Engineer: The target is a bacterial DUF5678 domain-containing protein, and the binder is a nanobody.

Target: MNKQELFEKNLVLTTEFSRYVLEHPEVAKRIPKDAVVVILPEYDQELAEENLKIAKARREKDQPLVLVKVEKLAPVRKSRLVRPKVEIASV

Starting design: QVKLQESGGGLVQPGESLTLSCAVSVRVSDLIAVGWYRQAPGKQREMVASILMNGQEVYLDSVKGRFTVSRDNTKNTVKLQMNSLKPEDTAIYYCNAYDLLRGELYQYWGQGTQVTVSS

Here is the predicted structure of the unmutated complex.
Amino acid sequence: MNKQELFEKNLVLTTEFSRYVLEHPEVAKRIPKDAVVVILPEYDQELAEENLKIAKARREKDQPLVLVKVEKLAPVRKSRLVRPKVEIASV
Amino acid sequence: QVKLQESGGGLVQPGESLTLSCAVSVRVSDLIAVGWYRQAPGKQREMVASILMNGQEVYLDSVKGRFTVSRDNTKNTVKLQMNSLKPEDTAIYYCNAYDLLRGELYQYWGQGTQVTVSS
Repeated sequence: MNKQELFEKNLVLTTEFSRYVLEHPEVAKRIPKDAVVVILPEYDQELAEENLKIAKARREKDQPLVLVKVEKLAPVRKSRLVRPKVEIASV
Repeated sequence: QVKLQESGGGLVQPGESLTLSCAVSVRVSDLIAVGWYRQAPGKQREMVASILMNGQEVYLDSVKGRFTVSRDNTKNTVKLQMNSLKPEDTAIYYCNAYDLLRGELYQYWGQGTQVTVSS
């Protein structure tokens, strides 16, 4: 996995986790202040393994490690049109 | 609206070091990601080093071990320490940030600072 792809995939995960925490403040309360938080996408084992490796390397002695296991991402926004009819009109 | 202002660019000889600094108009700890991109003449802009909100750092392979990205939440700055500079590192360096505002992700750029490593 190249580094630009690694960054972009983790940007999505970080963004979506931030959105989730905003909607679920009880989750924020469960995260220790100094924790290393790592997001582990179960649908992308290579990315999950790389993220865990990086998190373990960053972790200081006695620092909590919080695992955010993600089964899947919901689809990105789709068009709300249902079976539109597309016609070319004769002038 | 996030404003980014770079400083610290200049002309150096191969093997020397430079530190780039980026002043950020908001709390840097609130940003989804911050980092540095560069663009050499005639080339596409490329990510050099970035820090995600959770502290994860990502480096371009050609700079790994020579460059270090960091953020200072007290001073609201992002820094790029560039060691063992090579002529190939000559480029305009841009500070970059991603901010989540009202559920929407926005990307911001600084104006750039020139780094020139003499051949």

How does it sit?

Analyst: Mostly along a target helix. The binder's A33, S50, L52, V58 and Y98 surround the target's F7, I32 lies against T14 and T15, and CDR3 reaches S18 and R19. CDR2 also hydrogen-bonds to the target's V37 and R58. Numbering is sequential, not an antibody scheme. All structures and binding effects here are computed from modelled interfaces, not measured.

Engineer: What does L100→I do in the binder's CDR3?

Analyst: It is predicted to bind far more weakly. Leucine rests against the target's S18 and R19, whereas isoleucine yields no reliable pose. Branching nearer the backbone may spoil the fit.

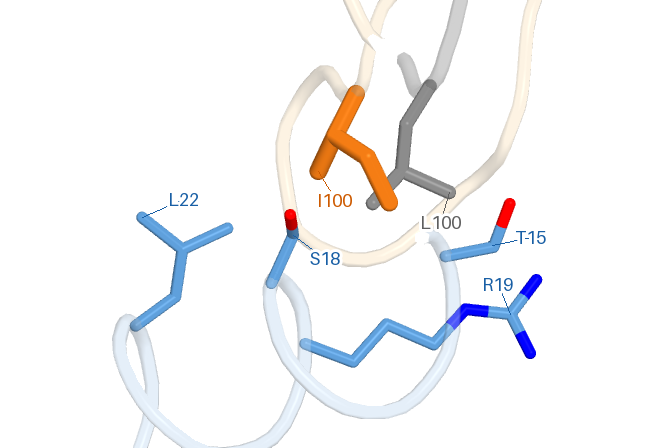
L100→I beside target S18 and R19, with the old side chain gray, the new orange and target residues blue. Each close-up shows one of several predicted models, with close polar atoms joined by dashes; the text follows the consensus of the predictions, so the two can differ.

Engineer: And Q56→S, in CDR2?

Analyst: The modelled interface deteriorates. Glutamine packs against the target's I54, which the shorter serine only grazes. Binder contacts with the target's K3 and L6 also slip.

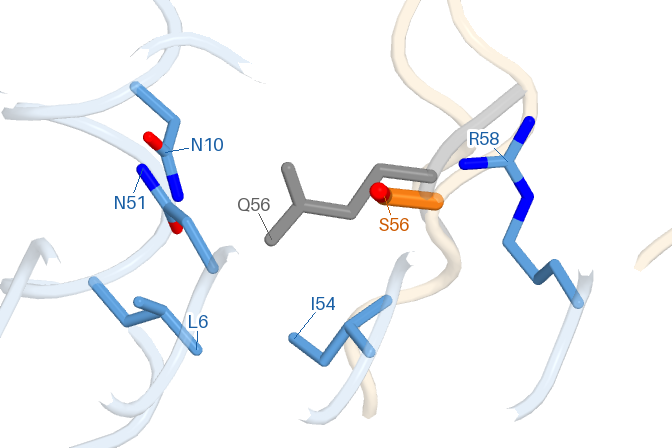
Q56→S near target I54 and R58.

Engineer: What about Q56→R?

Analyst: It scores about level with the parent sequence, which stays. Arginine keeps the target's I54 and hydrogen-bonds to its N51. The binder loses G55's bond to R58 and V58's contact with L6, perhaps cancelling the gain.

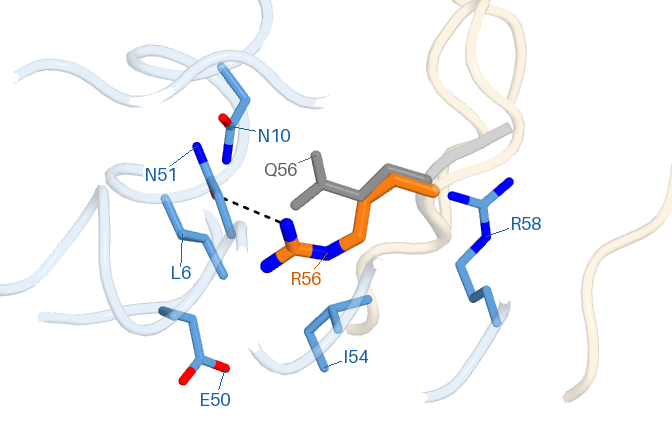
Q56→R near target N51 and I54.

Engineer: And Q56→H?

Analyst: The predicted effect is positive, so this becomes the parent sequence. Histidine meets the target's I54 just as glutamine does. Its ring may fit better, but the contacts don't show why.

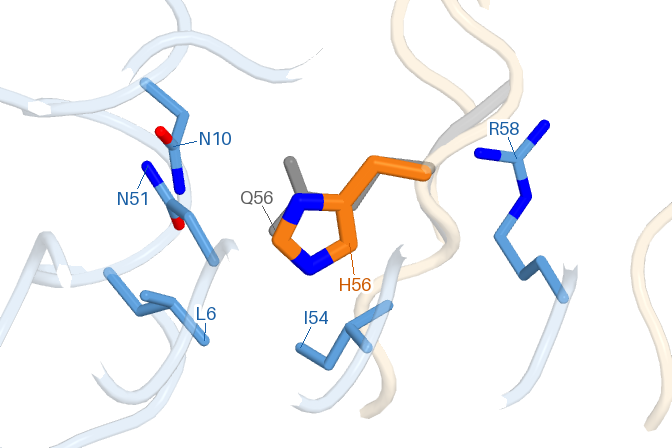
Q56→H near target I54.

Engineer: How do L52→F, H56→R, G103→P and E104→R fare together?

Analyst: They score far below the parent sequence, with no dependable pose. The changes touch CDR2's packing against the target's F7, N10, L11 and I54, and CDR3's backbone bond to R19. This step cannot separate their effects.

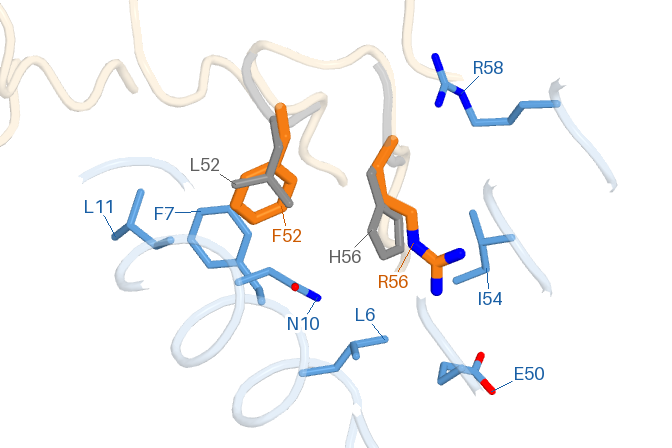
L52→F and H56→R, overlaid on the earlier pose, near target F7, L11 and I54.

Engineer: What does N54→M do in CDR2?

Analyst: The predicted effect is strongly negative. Methionine trades asparagine's hydrogen bond to the target's V37 backbone for packing against I39. The binder's G55 also loses its bond to the target's R58, while binder R71 approaches that same positive residue, which may add repulsion.

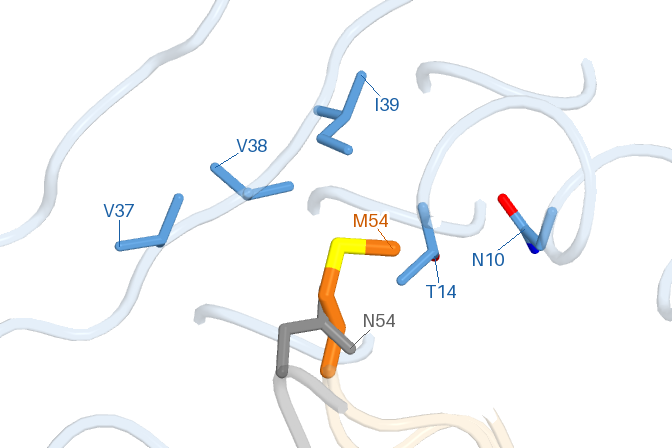
N54→M near target V37 and I39.

Engineer: Take G55→R, Y59→M, Y98→L and G103→A.

Analyst: That variant is much less likely to bind, by the model. The new arginine adds hydrogen bonds to the target's R58 and Q63, and alanine keeps the bond to R19. But binder residues 98 and 33 both lose the target's F7, and 59 loses its faint touch on K3. Loosening around F7 may outweigh the new bonds, though no change is isolated.

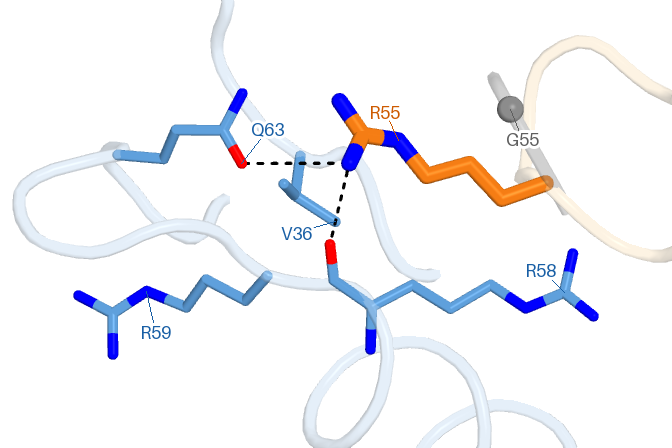
G55→R near target R58 and Q63.

Engineer: And G103→P alone?

Analyst: It scores far below the parent sequence, and the model finds no convincing pose. Glycine's backbone hydrogen-bonds to the target's R19. Proline lacks an amide hydrogen and restricts the loop's shape, and either could disrupt that contact.

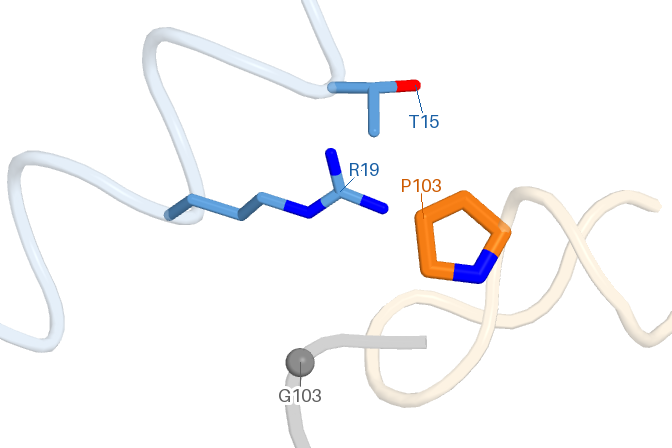
G103→P, overlaid on the earlier pose, near target T15 and R19.

Engineer: What about G103→K?

Analyst: It is predicted to bind more tightly and becomes the parent sequence. The backbone bond to the target's R19 survives, while lysine packs against E23 and forms a salt bridge with it. That charge pairing plausibly explains the gain.

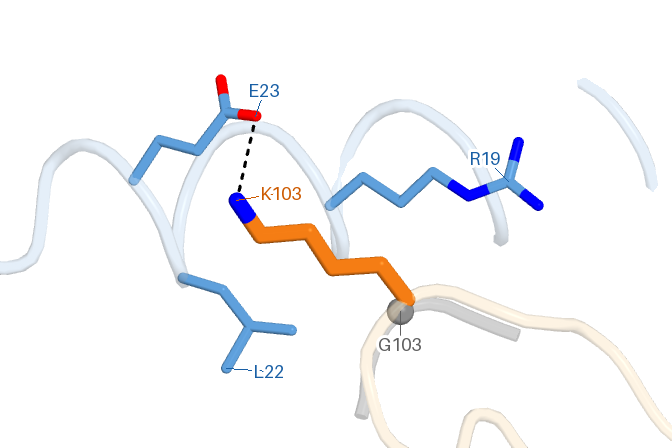
G103→K near target R19 and E23.

Engineer: How about V58→K, Y98→I, L100→N and L105→I?

Analyst: The modelled interface deteriorates badly, leaving no trustworthy pose. In the parent sequence these residues pack along the target helix from K3 to R19. Putting charge beside the target's K3 and F7 could hurt, but so could the other changes.

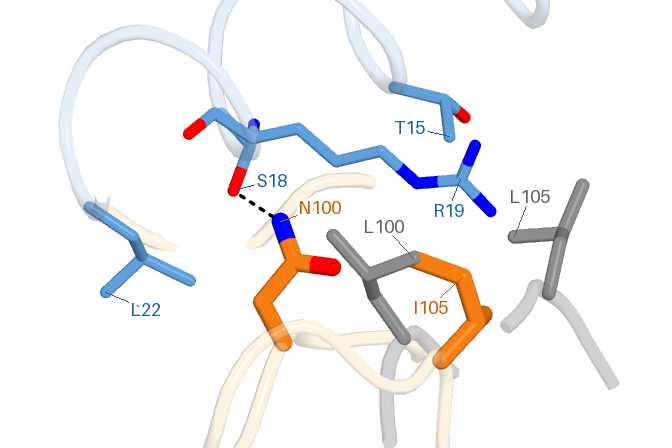
L100→N and L105→I near target T15, S18 and R19.

Engineer: What does N54→M do with K103 in place?

Analyst: It is predicted to bind more weakly than the parent sequence. Methionine lies against the target's N10, V38 and I39, but the hydrogen bonds to V37 and R58 vanish. The binder also loses A33's contact with F7 and D61's salt bridge to K3, so the new packing apparently doesn't compensate.

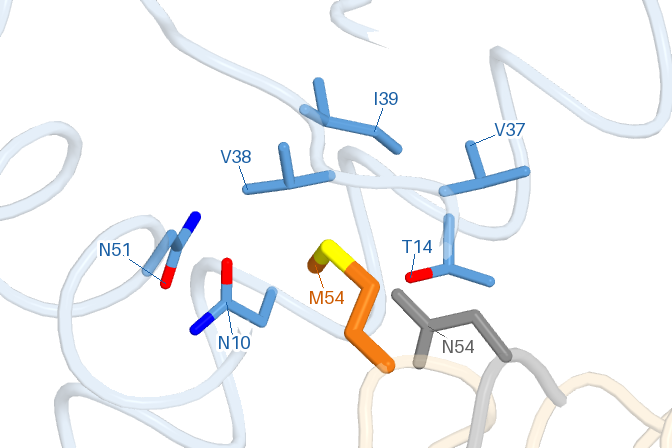
N54→M near target N10, V38 and I39.

Engineer: And L105→T, in CDR3?

Analyst: The predicted effect is severely negative, with no credible pose. Leucine covers the target's T15, and the smaller, more polar threonine probably cannot supply that packing.

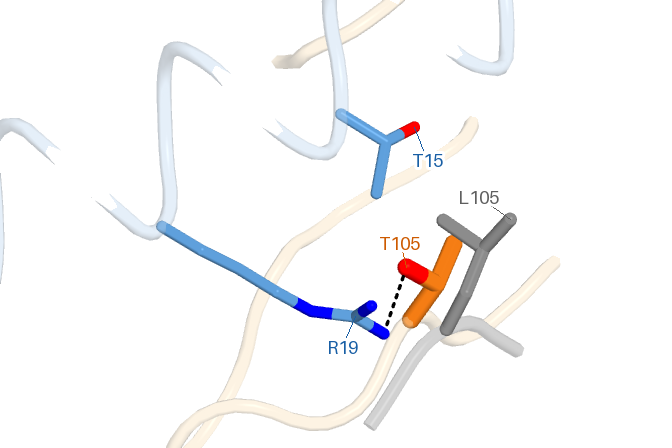
L105→T near target T15 and R19.

Engineer: What of Y59→F, L100→R, K103→E and L105→F?

Analyst: Together they score far below the parent sequence, without a settled pose. Arginine would replace packing beside the target's positive R19, and glutamate would face its negative E23. Repulsion is plausible, but untested separately.

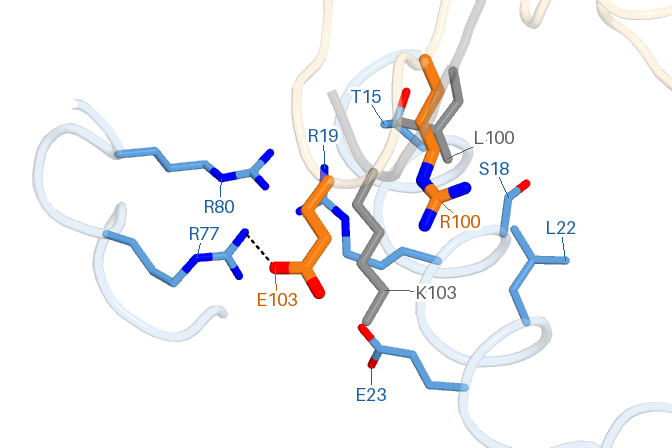
L100→R and K103→E near target R19 and E23.

Engineer: Take N54→M, H56→M, R102→G and Q107→E.

Analyst: The modelled interface improves, and all four pass into the parent sequence. M54 nestles among the target's T14, F17, V37 and I39, keeping its backbone bond to R58. M56 extends from I54 to L6 and N10. Binder positions 102 and 107 make no lasting contact before or after, while K103 loses E23 and L100 loses S18. Broader nonpolar packing may outweigh those losses. Since N54→M alone scores below both earlier parents, any benefit seems to depend on its companions.

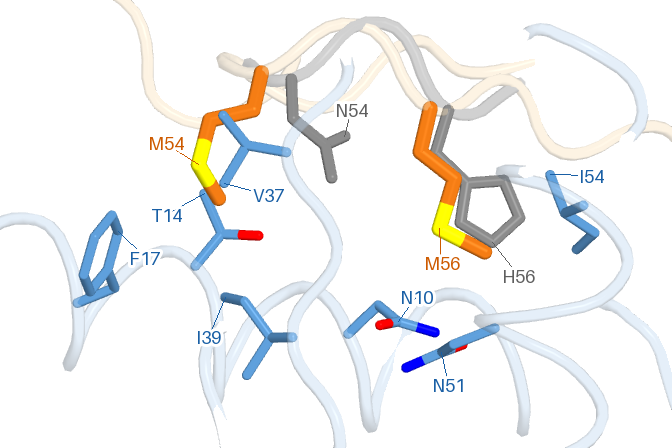
N54→M and H56→M near target F17, I39 and I54.

Engineer: And S50→I, G55→V, E57→L and E104→L?

Analyst: The variant is predicted to bind much more weakly. Isoleucine keeps the target's F7, and both leucines only brush the target. Valine packs against T14 but loses glycine's bond to R58, while the binder's M54 lets go of F17, I39 and R58. CDR2 seems to shift, despite a new backbone bond to the target's V37.

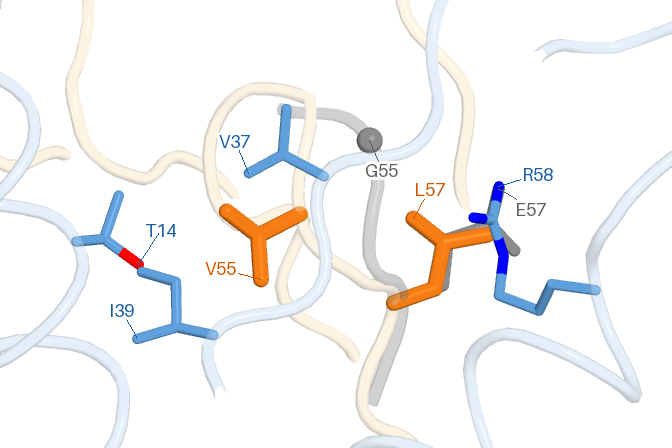
G55→V and E57→L, with the old binder overlaid on the new pose, near target T14 and R58.

Engineer: What about I32→H, G55→I, M56→W and L100→T?

Analyst: This design is far less likely to bind, by the model, and its pose is uncertain. The changes alter CDR1's packing against the target's T14 and T15, CDR3's against R19, and CDR2's contacts around I54 and R58. Added bulk may crowd CDR2, but the cause is unresolved.

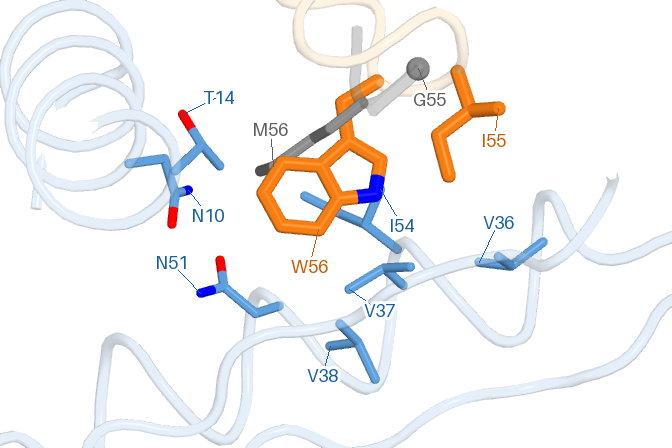
M56→W and G55→I near target N10, V37 and I54.

Engineer: And L105→G?

Analyst: It scores far below the parent sequence, with no reliable placement. Leucine here packs against the target's L11, and glycine removes that side chain. As with threonine, lost nonpolar bulk is the likely reason.

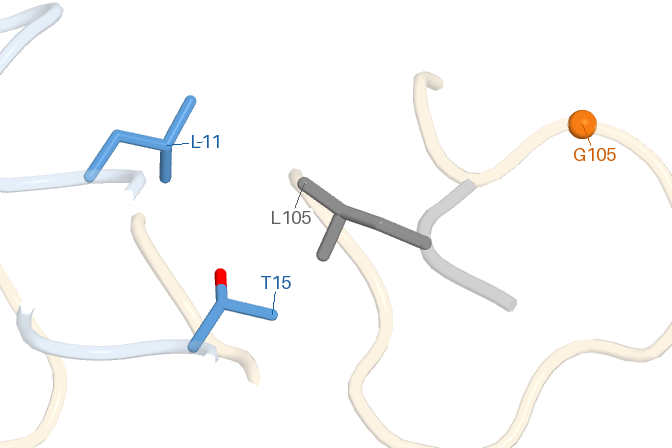
L105→G, overlaid on the earlier pose, near target L11 and T15.

Engineer: Which design comes out best?

Analyst: The one carrying N54→M, Q56→M, R102→G, G103→K and Q107→E. It is predicted to bind far more tightly than the start, with a confidently modelled interface.

Final design: QVKLQESGGGLVQPGESLTLSCAVSVRVSDLIAVGWYRQAPGKQREMVASILMMGMEVYLDSVKGRFTVSRDNTKNTVKLQMNSLKPEDTAIYYCNAYDLLGKELYEYWGQGTQVTVSS

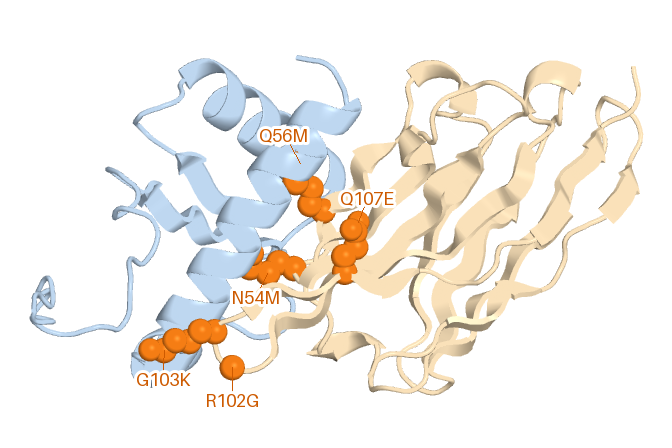
The final complex, with the target pale blue, the binder pale orange and changed side chains as orange spheres.

Engineer: What does this target want from a binder?

Analyst: The predictions favor broad, mostly nonpolar packing along its helix. Binder A33, S50, L52, V58 and Y98 surround the target's F7, and I32 covers T14 and T15, though none of these is changed alone. The evidence is more direct for leucine at binder positions 100 and 105, against the target's R19 and L11 or T15.

In CDR2, they favor a side chain at 56 long enough to pack against the target's I54. Methionine at 54 reaches the target's F17 and I39, but is favored only alongside M56, G102 and E107. Backbone bonds from binder G55 to R58 and from position 103 to R19 persist in every improved design. Lysine suits 103, although its salt bridge to the target's E23 is absent from the final model.

The predictions argue against proline at 103, serine at 56, isoleucine at 100 and small residues at 105. Every combination replacing G55 also scores poorly, even when it adds hydrogen bonds.